Side-chain replacements in a minibinder against Coil containing protein

The target was Coil containing protein.

Target sequence: MSRYEFLGKRENLRLHRKAVLAEIQSHRESLLAACSIVNDAEDLDGEYIAVLGVKLSEGLIELKGIDRKIDILTRELGDE

Starting binder sequence: MLSEKAKRELRREEEKEKRALRELRAASMELARKSGASEESLRELDRAFDEIEAQIIAEYDEIMS

Predicted complex (target, then binder):
Amino acid sequence: MSRYEFLGKRENLRLHRKAVLAEIQSHRESLLAACSIVNDAEDLDGEYIAVLGVKLSEGLIELKGIDRKIDILTRELGDE
Amino acid sequence: MLSEKAKRELRREEEKEKRALRELRAASMELARKSGASEESLRELDRAFDEIEAQIIAEYDEIMS
Repeated sequence: MSRYEFLGKRENLRLHRKAVLAEIQSHRESLLAACSIVNDAEDLDGEYIAVLGVKLSEGLIELKGIDRKIDILTRELGDE
Repeated sequence: MLSEKAKRELRREEEKEKRALRELRAASMELARKSGASEESLRELDRAFDEIEAQIIAEYDEIMS
């Protein structure tokens, strides 16, 4: 596999990372709104909040994996 | 061409990520069951996690190809 192929794979990971981070930020914003102190506690949508928590957790798992893959490729390429 | 060390690191990270995802799936399915989700909803949730896992596997395989 050529160096160009590894550079391309790393760039694709960086694009994927950007998309995942945007999803995390979107879910975080939704969660903050869903839990806003302006909402009476008895009106909180617990199921929606739980779904957002799962989506955030999934995103964070994926983000960490992407960062590890980028780090490994960067060391292989010698690009520090 | 990836070194053998890098391939071992990638396989180890893949297993860690799959394990974390399996734990999240188990917690999500348990929560859905306790909330009264239908069998169809549970199957849809399970399929969604299958798709995520397949994407993870494919990405690791692409890097190591």

All structures and binding effects described here were predicted by computation, and none was measured.

The first trial made the replacement L10V in the binder's first helix, and the modelled interface deteriorated sharply. Valine still lay against target I72, as leucine had, but binder E59 and I63 lost their packing with target L13. The shorter, beta-branched side chain may have changed how both helices were seated.

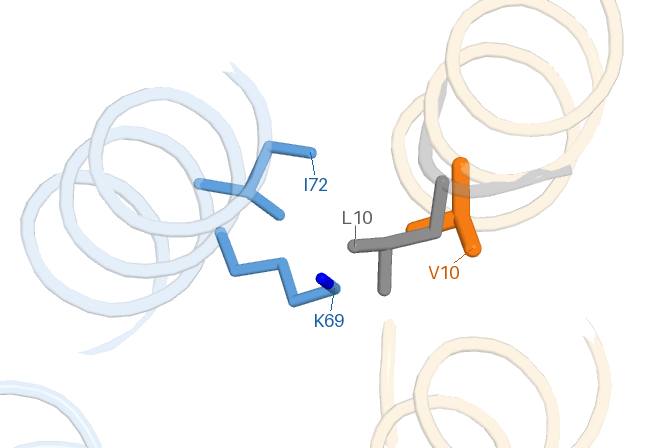
L10V near target K69 and I72, with the old side chain in gray, the new one in orange and target residues in blue. The close-ups each come from a single predicted structure, whose polar contacts are dashed; the text counts only contacts that most of the models share.

With E59K/I63L in the second helix, the modelled interface also deteriorated greatly. Binder E59 had hydrogen-bonded to target H16 and formed a salt bridge with target K69, while I63 had rested on target L13, K69 and L73. The variant could not be placed reliably. Charge repulsion was a plausible cause, although the two replacements were not separated.

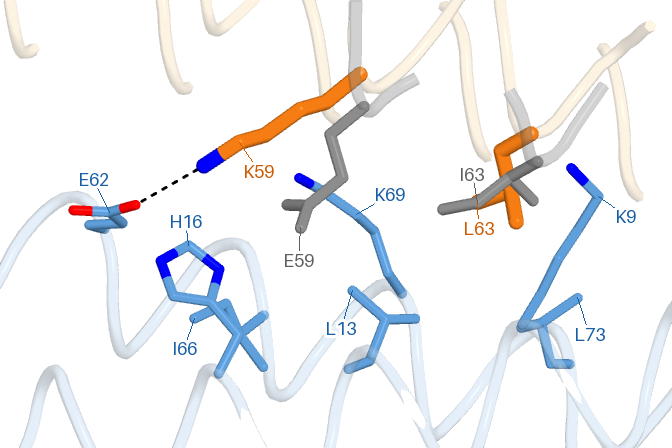
E59K/I63L among target L13, H16, K69 and L73.

Next came L31P/I63V, one replacement in each helix, and the modelled interface improved. Binder L31 had only grazed target A50, and the proline made no persistent contact. Valine kept target L13 and L73 but gave up K69, and binder S28 lost its packing with target V54. Proline may have reshaped the end of the first helix, but neither replacement could be credited alone. This variant became the parent sequence.

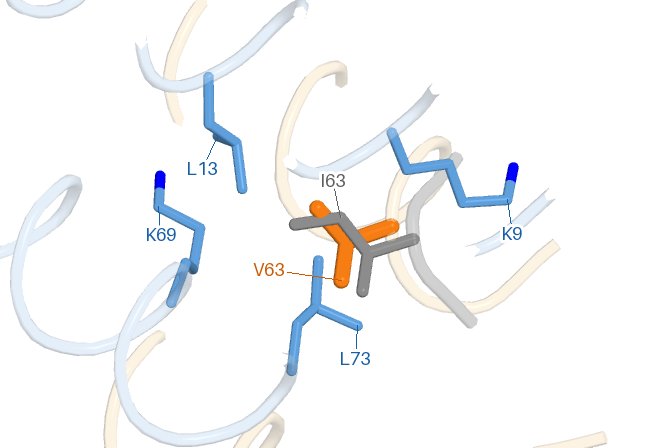
I63V beside target L13, K69 and L73.

The modelled interface improved again with E13D in the first helix, which was carried forward. Aspartate, one methylene shorter, preserved both the packing and the salt bridge with target R68, while binder L10 lost a contact with target K69. These contacts did not explain the gain.

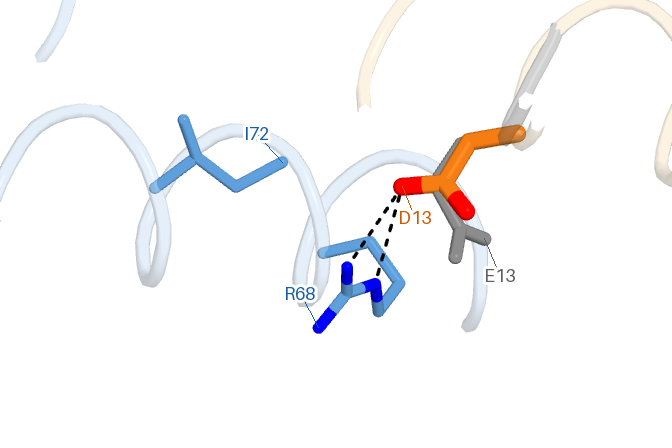
E13D with target R68 and I72.

M1G, at the binder's N terminus, left the modelled interface essentially unchanged. Methionine and glycine alike only brushed target M1, F6 and E76, so there was probably little to lose. The parent sequence stayed as it was.

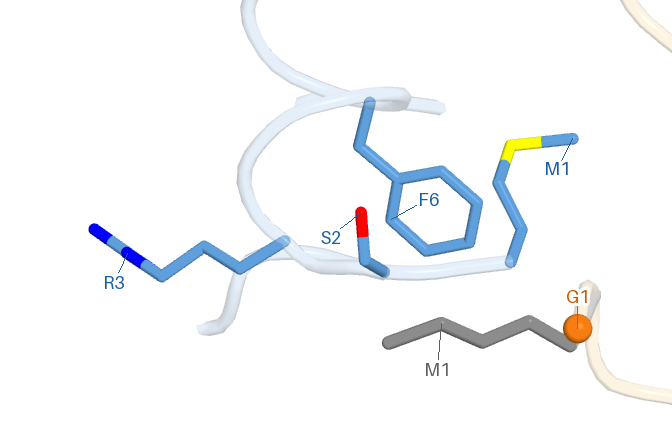
Binder M1G near target M1, S2, R3 and F6.

After D13A, the modelled interface was much the same, and the parent sequence kept its aspartate. Alanine still touched target R68 but could not form the salt bridge. Elsewhere, binder S38 lost its hydrogen bonds to target E47, while binder E9, L10 and I52 gained packing. Either the bridge was worth little or these gains made up for it.

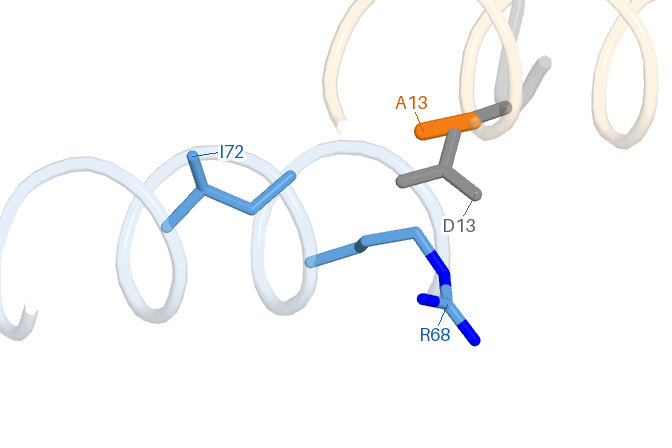
D13A with target R68 and I72.

The trial of M1G/L21I made no appreciable difference to the modelled interface and was not retained. Glycine again made only glancing contact. In the first helix, isoleucine settled against target I61, which L21 had hardly reached, but binder L24 lost that same partner, suggesting an even exchange.

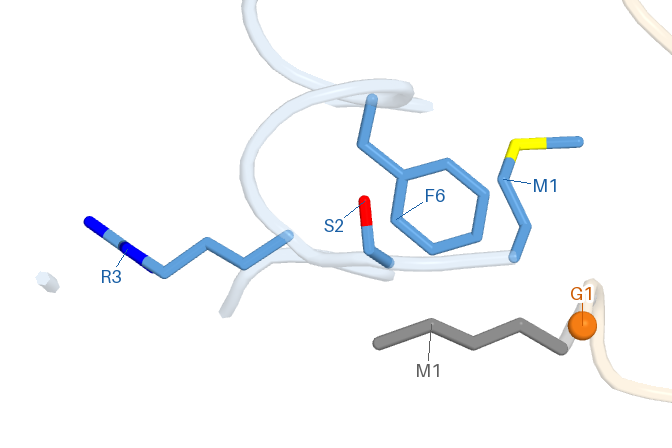
The M1G replacement of M1G/L21I, near target M1, S2, R3 and F6.

The modelled interface likewise held steady with M1G/R25K, which was not adopted. The N terminus remained loosely associated, and neither arginine nor lysine at position 25 of the first helix engaged the target consistently. Both positions appeared peripheral.

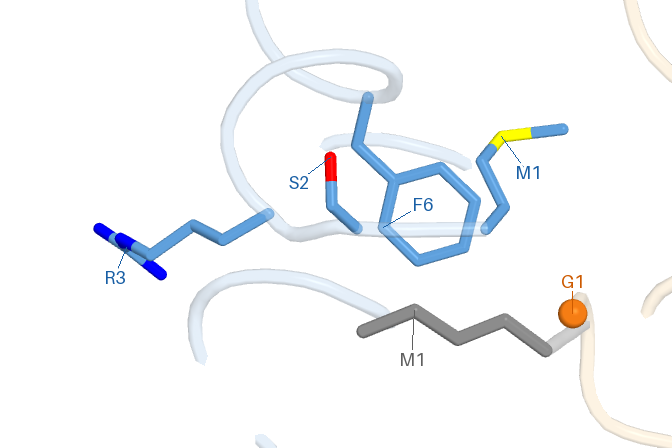
The M1G replacement of M1G/R25K, near target M1, S2, R3 and F6.

E9L/E62A changed a residue in each helix, and the modelled interface deteriorated severely. In the parent sequence, binder E9 formed a salt bridge with target R75, and binder E62 formed one with target K9. Both charges were now gone, and no dependable binding arrangement emerged. Losing these pairings probably mattered, but the share of each replacement was unresolved.

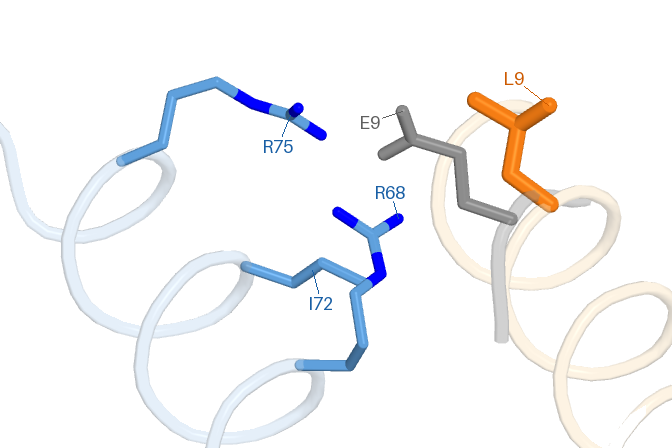
E9L near target R68, I72 and R75, with the variant laid onto the earlier design's pose.

With L21S/S28T, both in the first helix, the modelled interface deteriorated. Two marginal contacts became definite, as S21 hydrogen-bonded to target E58 and T28 leaned on target V54. However, binder D13 lost its packing with target R68, as did L24 with target I61. A hydrogen bond must compete with water, and this one may have been poor payment for the lost packing.

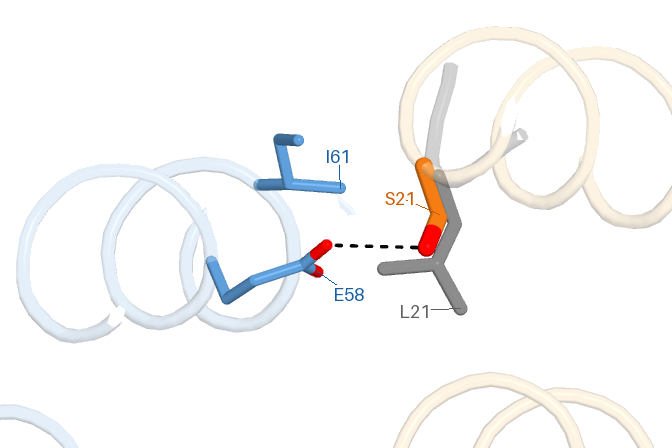
L21S beside target E58 and I61.

The neighbouring replacements E9T/L10F caused a large deterioration of the modelled interface. Threonine traded the salt bridge with target R75 for packing against target I72. Phenylalanine spread beyond I72 to target K69 and L73, while binder V63 lost L73. The ring may have crowded the second helix, though the missing charge could equally have been responsible.

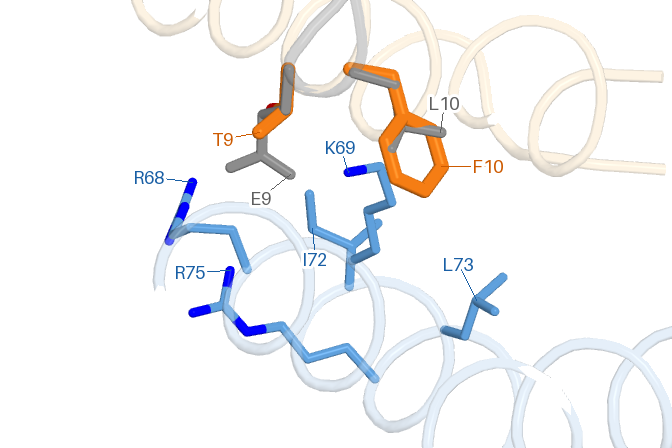
E9T/L10F among target K69, I72, L73 and R75.

When A6H was tried near the start of the first helix, the modelled interface deteriorated steeply. Alanine had sat against target E76. Histidine hydrogen-bonded to it and also reached target I72 and R75, yet distant contacts from binder S38 and S41 to target E47 were lost. Extra bulk here may have levered the far end of the binder away.

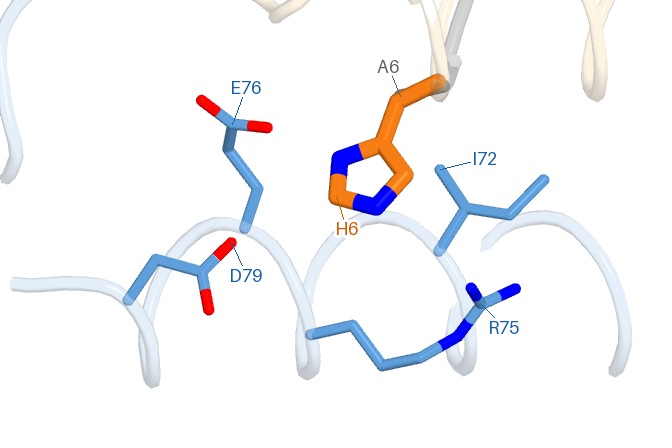
A6H with target I72, R75, E76 and D79.

L24Y, further along that helix, also made the modelled interface deteriorate greatly. Leucine had nestled among target S57, E58 and I61. Tyrosine kept only S57 and found a hydrogen bond to the backbone of target G53, while binder A20 lost target I61 and F49 lost target E58. The long aromatic side chain apparently fitted this site poorly.

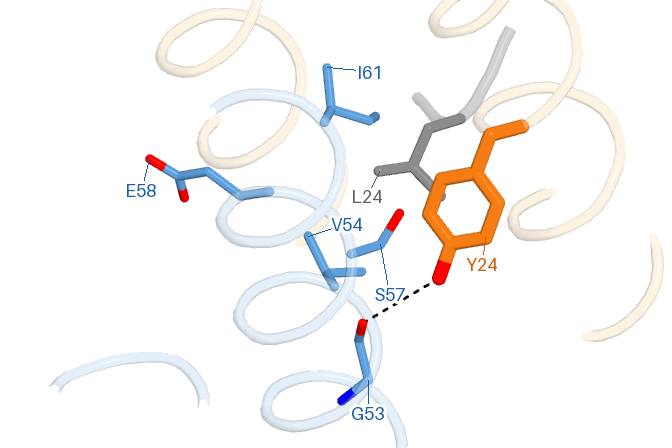
L24Y among target G53, V54, S57, E58 and I61.

A severe deterioration of the modelled interface followed A6I. Where alanine had fitted against target E76, isoleucine gave no trustworthy placement. Together with the histidine result, this suggested that the position had little room for a larger side chain, whether polar or hydrophobic.

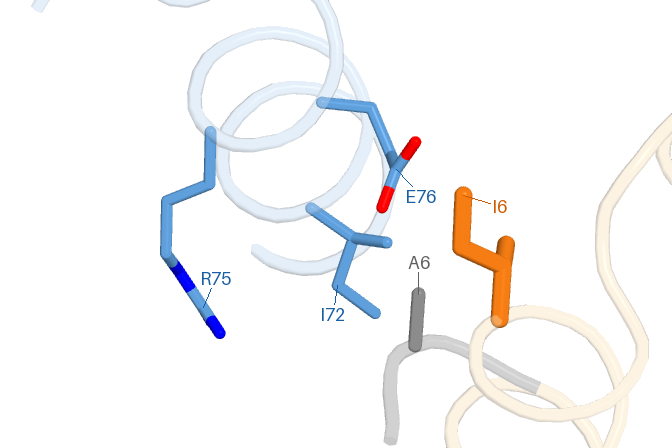
A6I with target I72, R75 and E76.

S3P/F49L left the modelled interface about level with that of the parent sequence, which was kept. In the N-terminal loop, proline replaced serine's hydrogen bonds to target E76 with packing. In the second helix, leucine retained target E58 but lost target V54, which binder L24 picked up while releasing target I61. The exchanges seemed to balance.

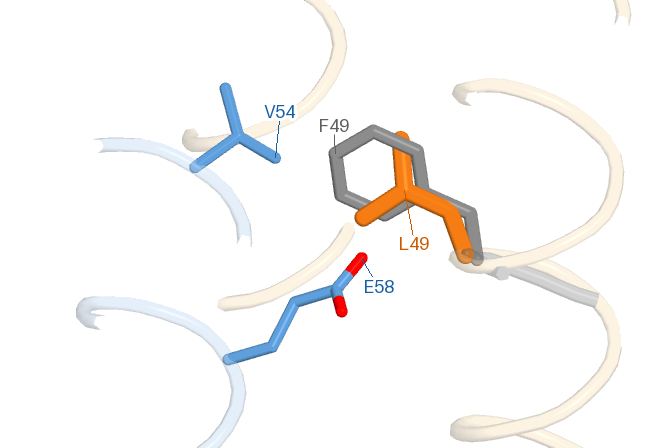
F49L beside target V54 and E58.

With K5Y/L10V in the first helix, the modelled interface deteriorated sharply. Binder K5 had been near the like charge of target R75, and L10 had lain on target I72, but the variant's contacts were too uncertain to read. Since L10V alone had been damaging in the starting design, it was the likelier cause, and removing the positive charge did not rescue it.

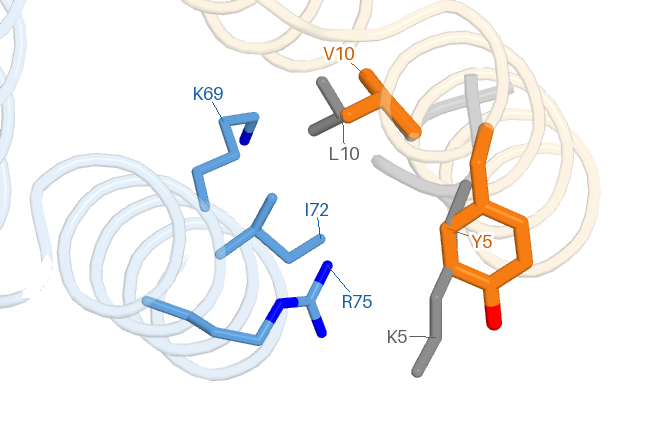
K5Y/L10V near target K69, I72 and R75, with the variant laid onto the earlier design's pose.

The modelled interface changed little with Y60V/E62L in the second helix, and the pair was not kept. Valine scarcely reached target K69, on which tyrosine had rested, and binder E59 lost its salt bridge to that lysine. Leucine gave up the salt bridge with target K9 but preserved the backbone hydrogen bond. New contacts from binder E17, I52 and S65 may have compensated. This tolerance hinted that E9L had been the costlier half of E9L/E62A.

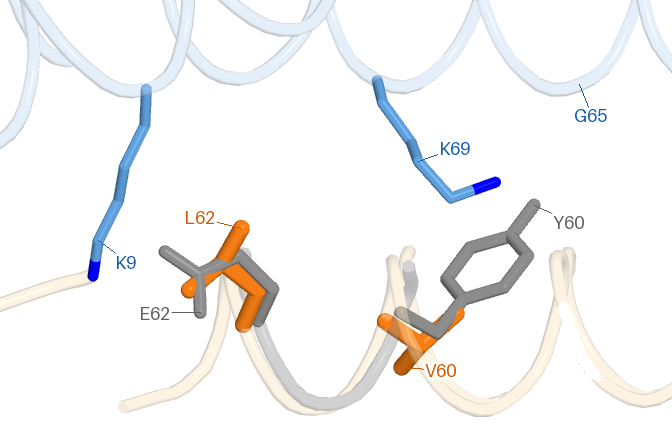
Y60V/E62L near target K9, G65 and K69.

I52K/S65A had no clear effect on the modelled interface, so the parent sequence stood. In the second helix, lysine formed a salt bridge with target E62, which isoleucine had merely skimmed. At the C terminus, alanine lost serine's hydrogen bond to target K9, and binder E62 lost its salt bridge there. The gain and losses plausibly cancelled.

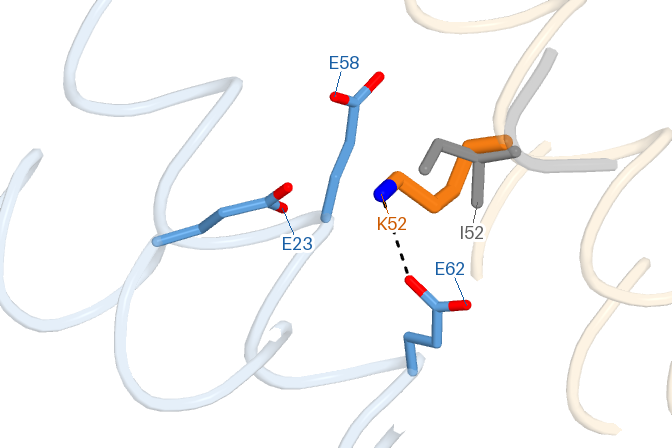
I52K with target E23, E58 and E62.

The best design overall carried E13D/L31P/I63V, and its confidently modelled interface improved on that of the starting binder.

Final binder sequence: MLSEKAKRELRRDEEKEKRALRELRAASMEPARKSGASEESLRELDRAFDEIEAQIIAEYDEVMS

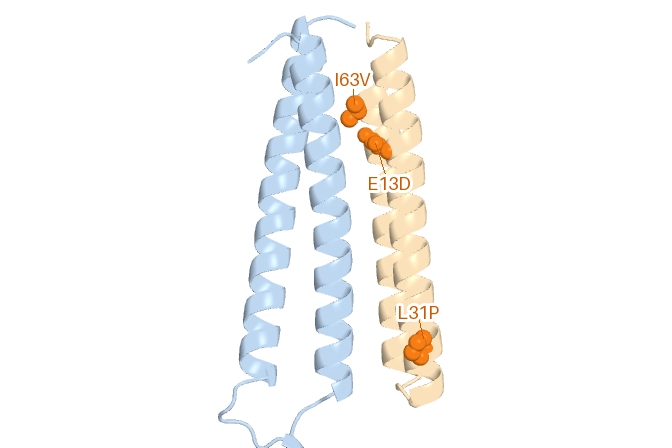
The whole final complex, with the target in pale blue, the binder in pale orange and the side chains changed by E13D/L31P/I63V as orange spheres.

The predictions favored a binder that laid closely fitting nonpolar side chains along the target's helices: alanine at position 6 against target E76, leucine at 10 against target I72, and leucine at 24 among target S57, E58 and I61. Valine at 63, introduced together with proline at 31, covered target L13 and L73. Around this packing, acidic residues met the target's basic ones. Glutamates at binder positions 9 and 59, facing target R75 and K69 respectively, looked worth preserving, although each was only replaced alongside another residue. At position 13, aspartate was favored over glutamate, and alanine did about as well as aspartate. Binder positions 1, 3, 25, 49, 52, 60, 62 and 65 tolerated at least one replacement. The predictions argued against added bulk at 6, valine at 10 and tyrosine at 24, and suggested caution with new local contacts that came at the expense of established ones elsewhere.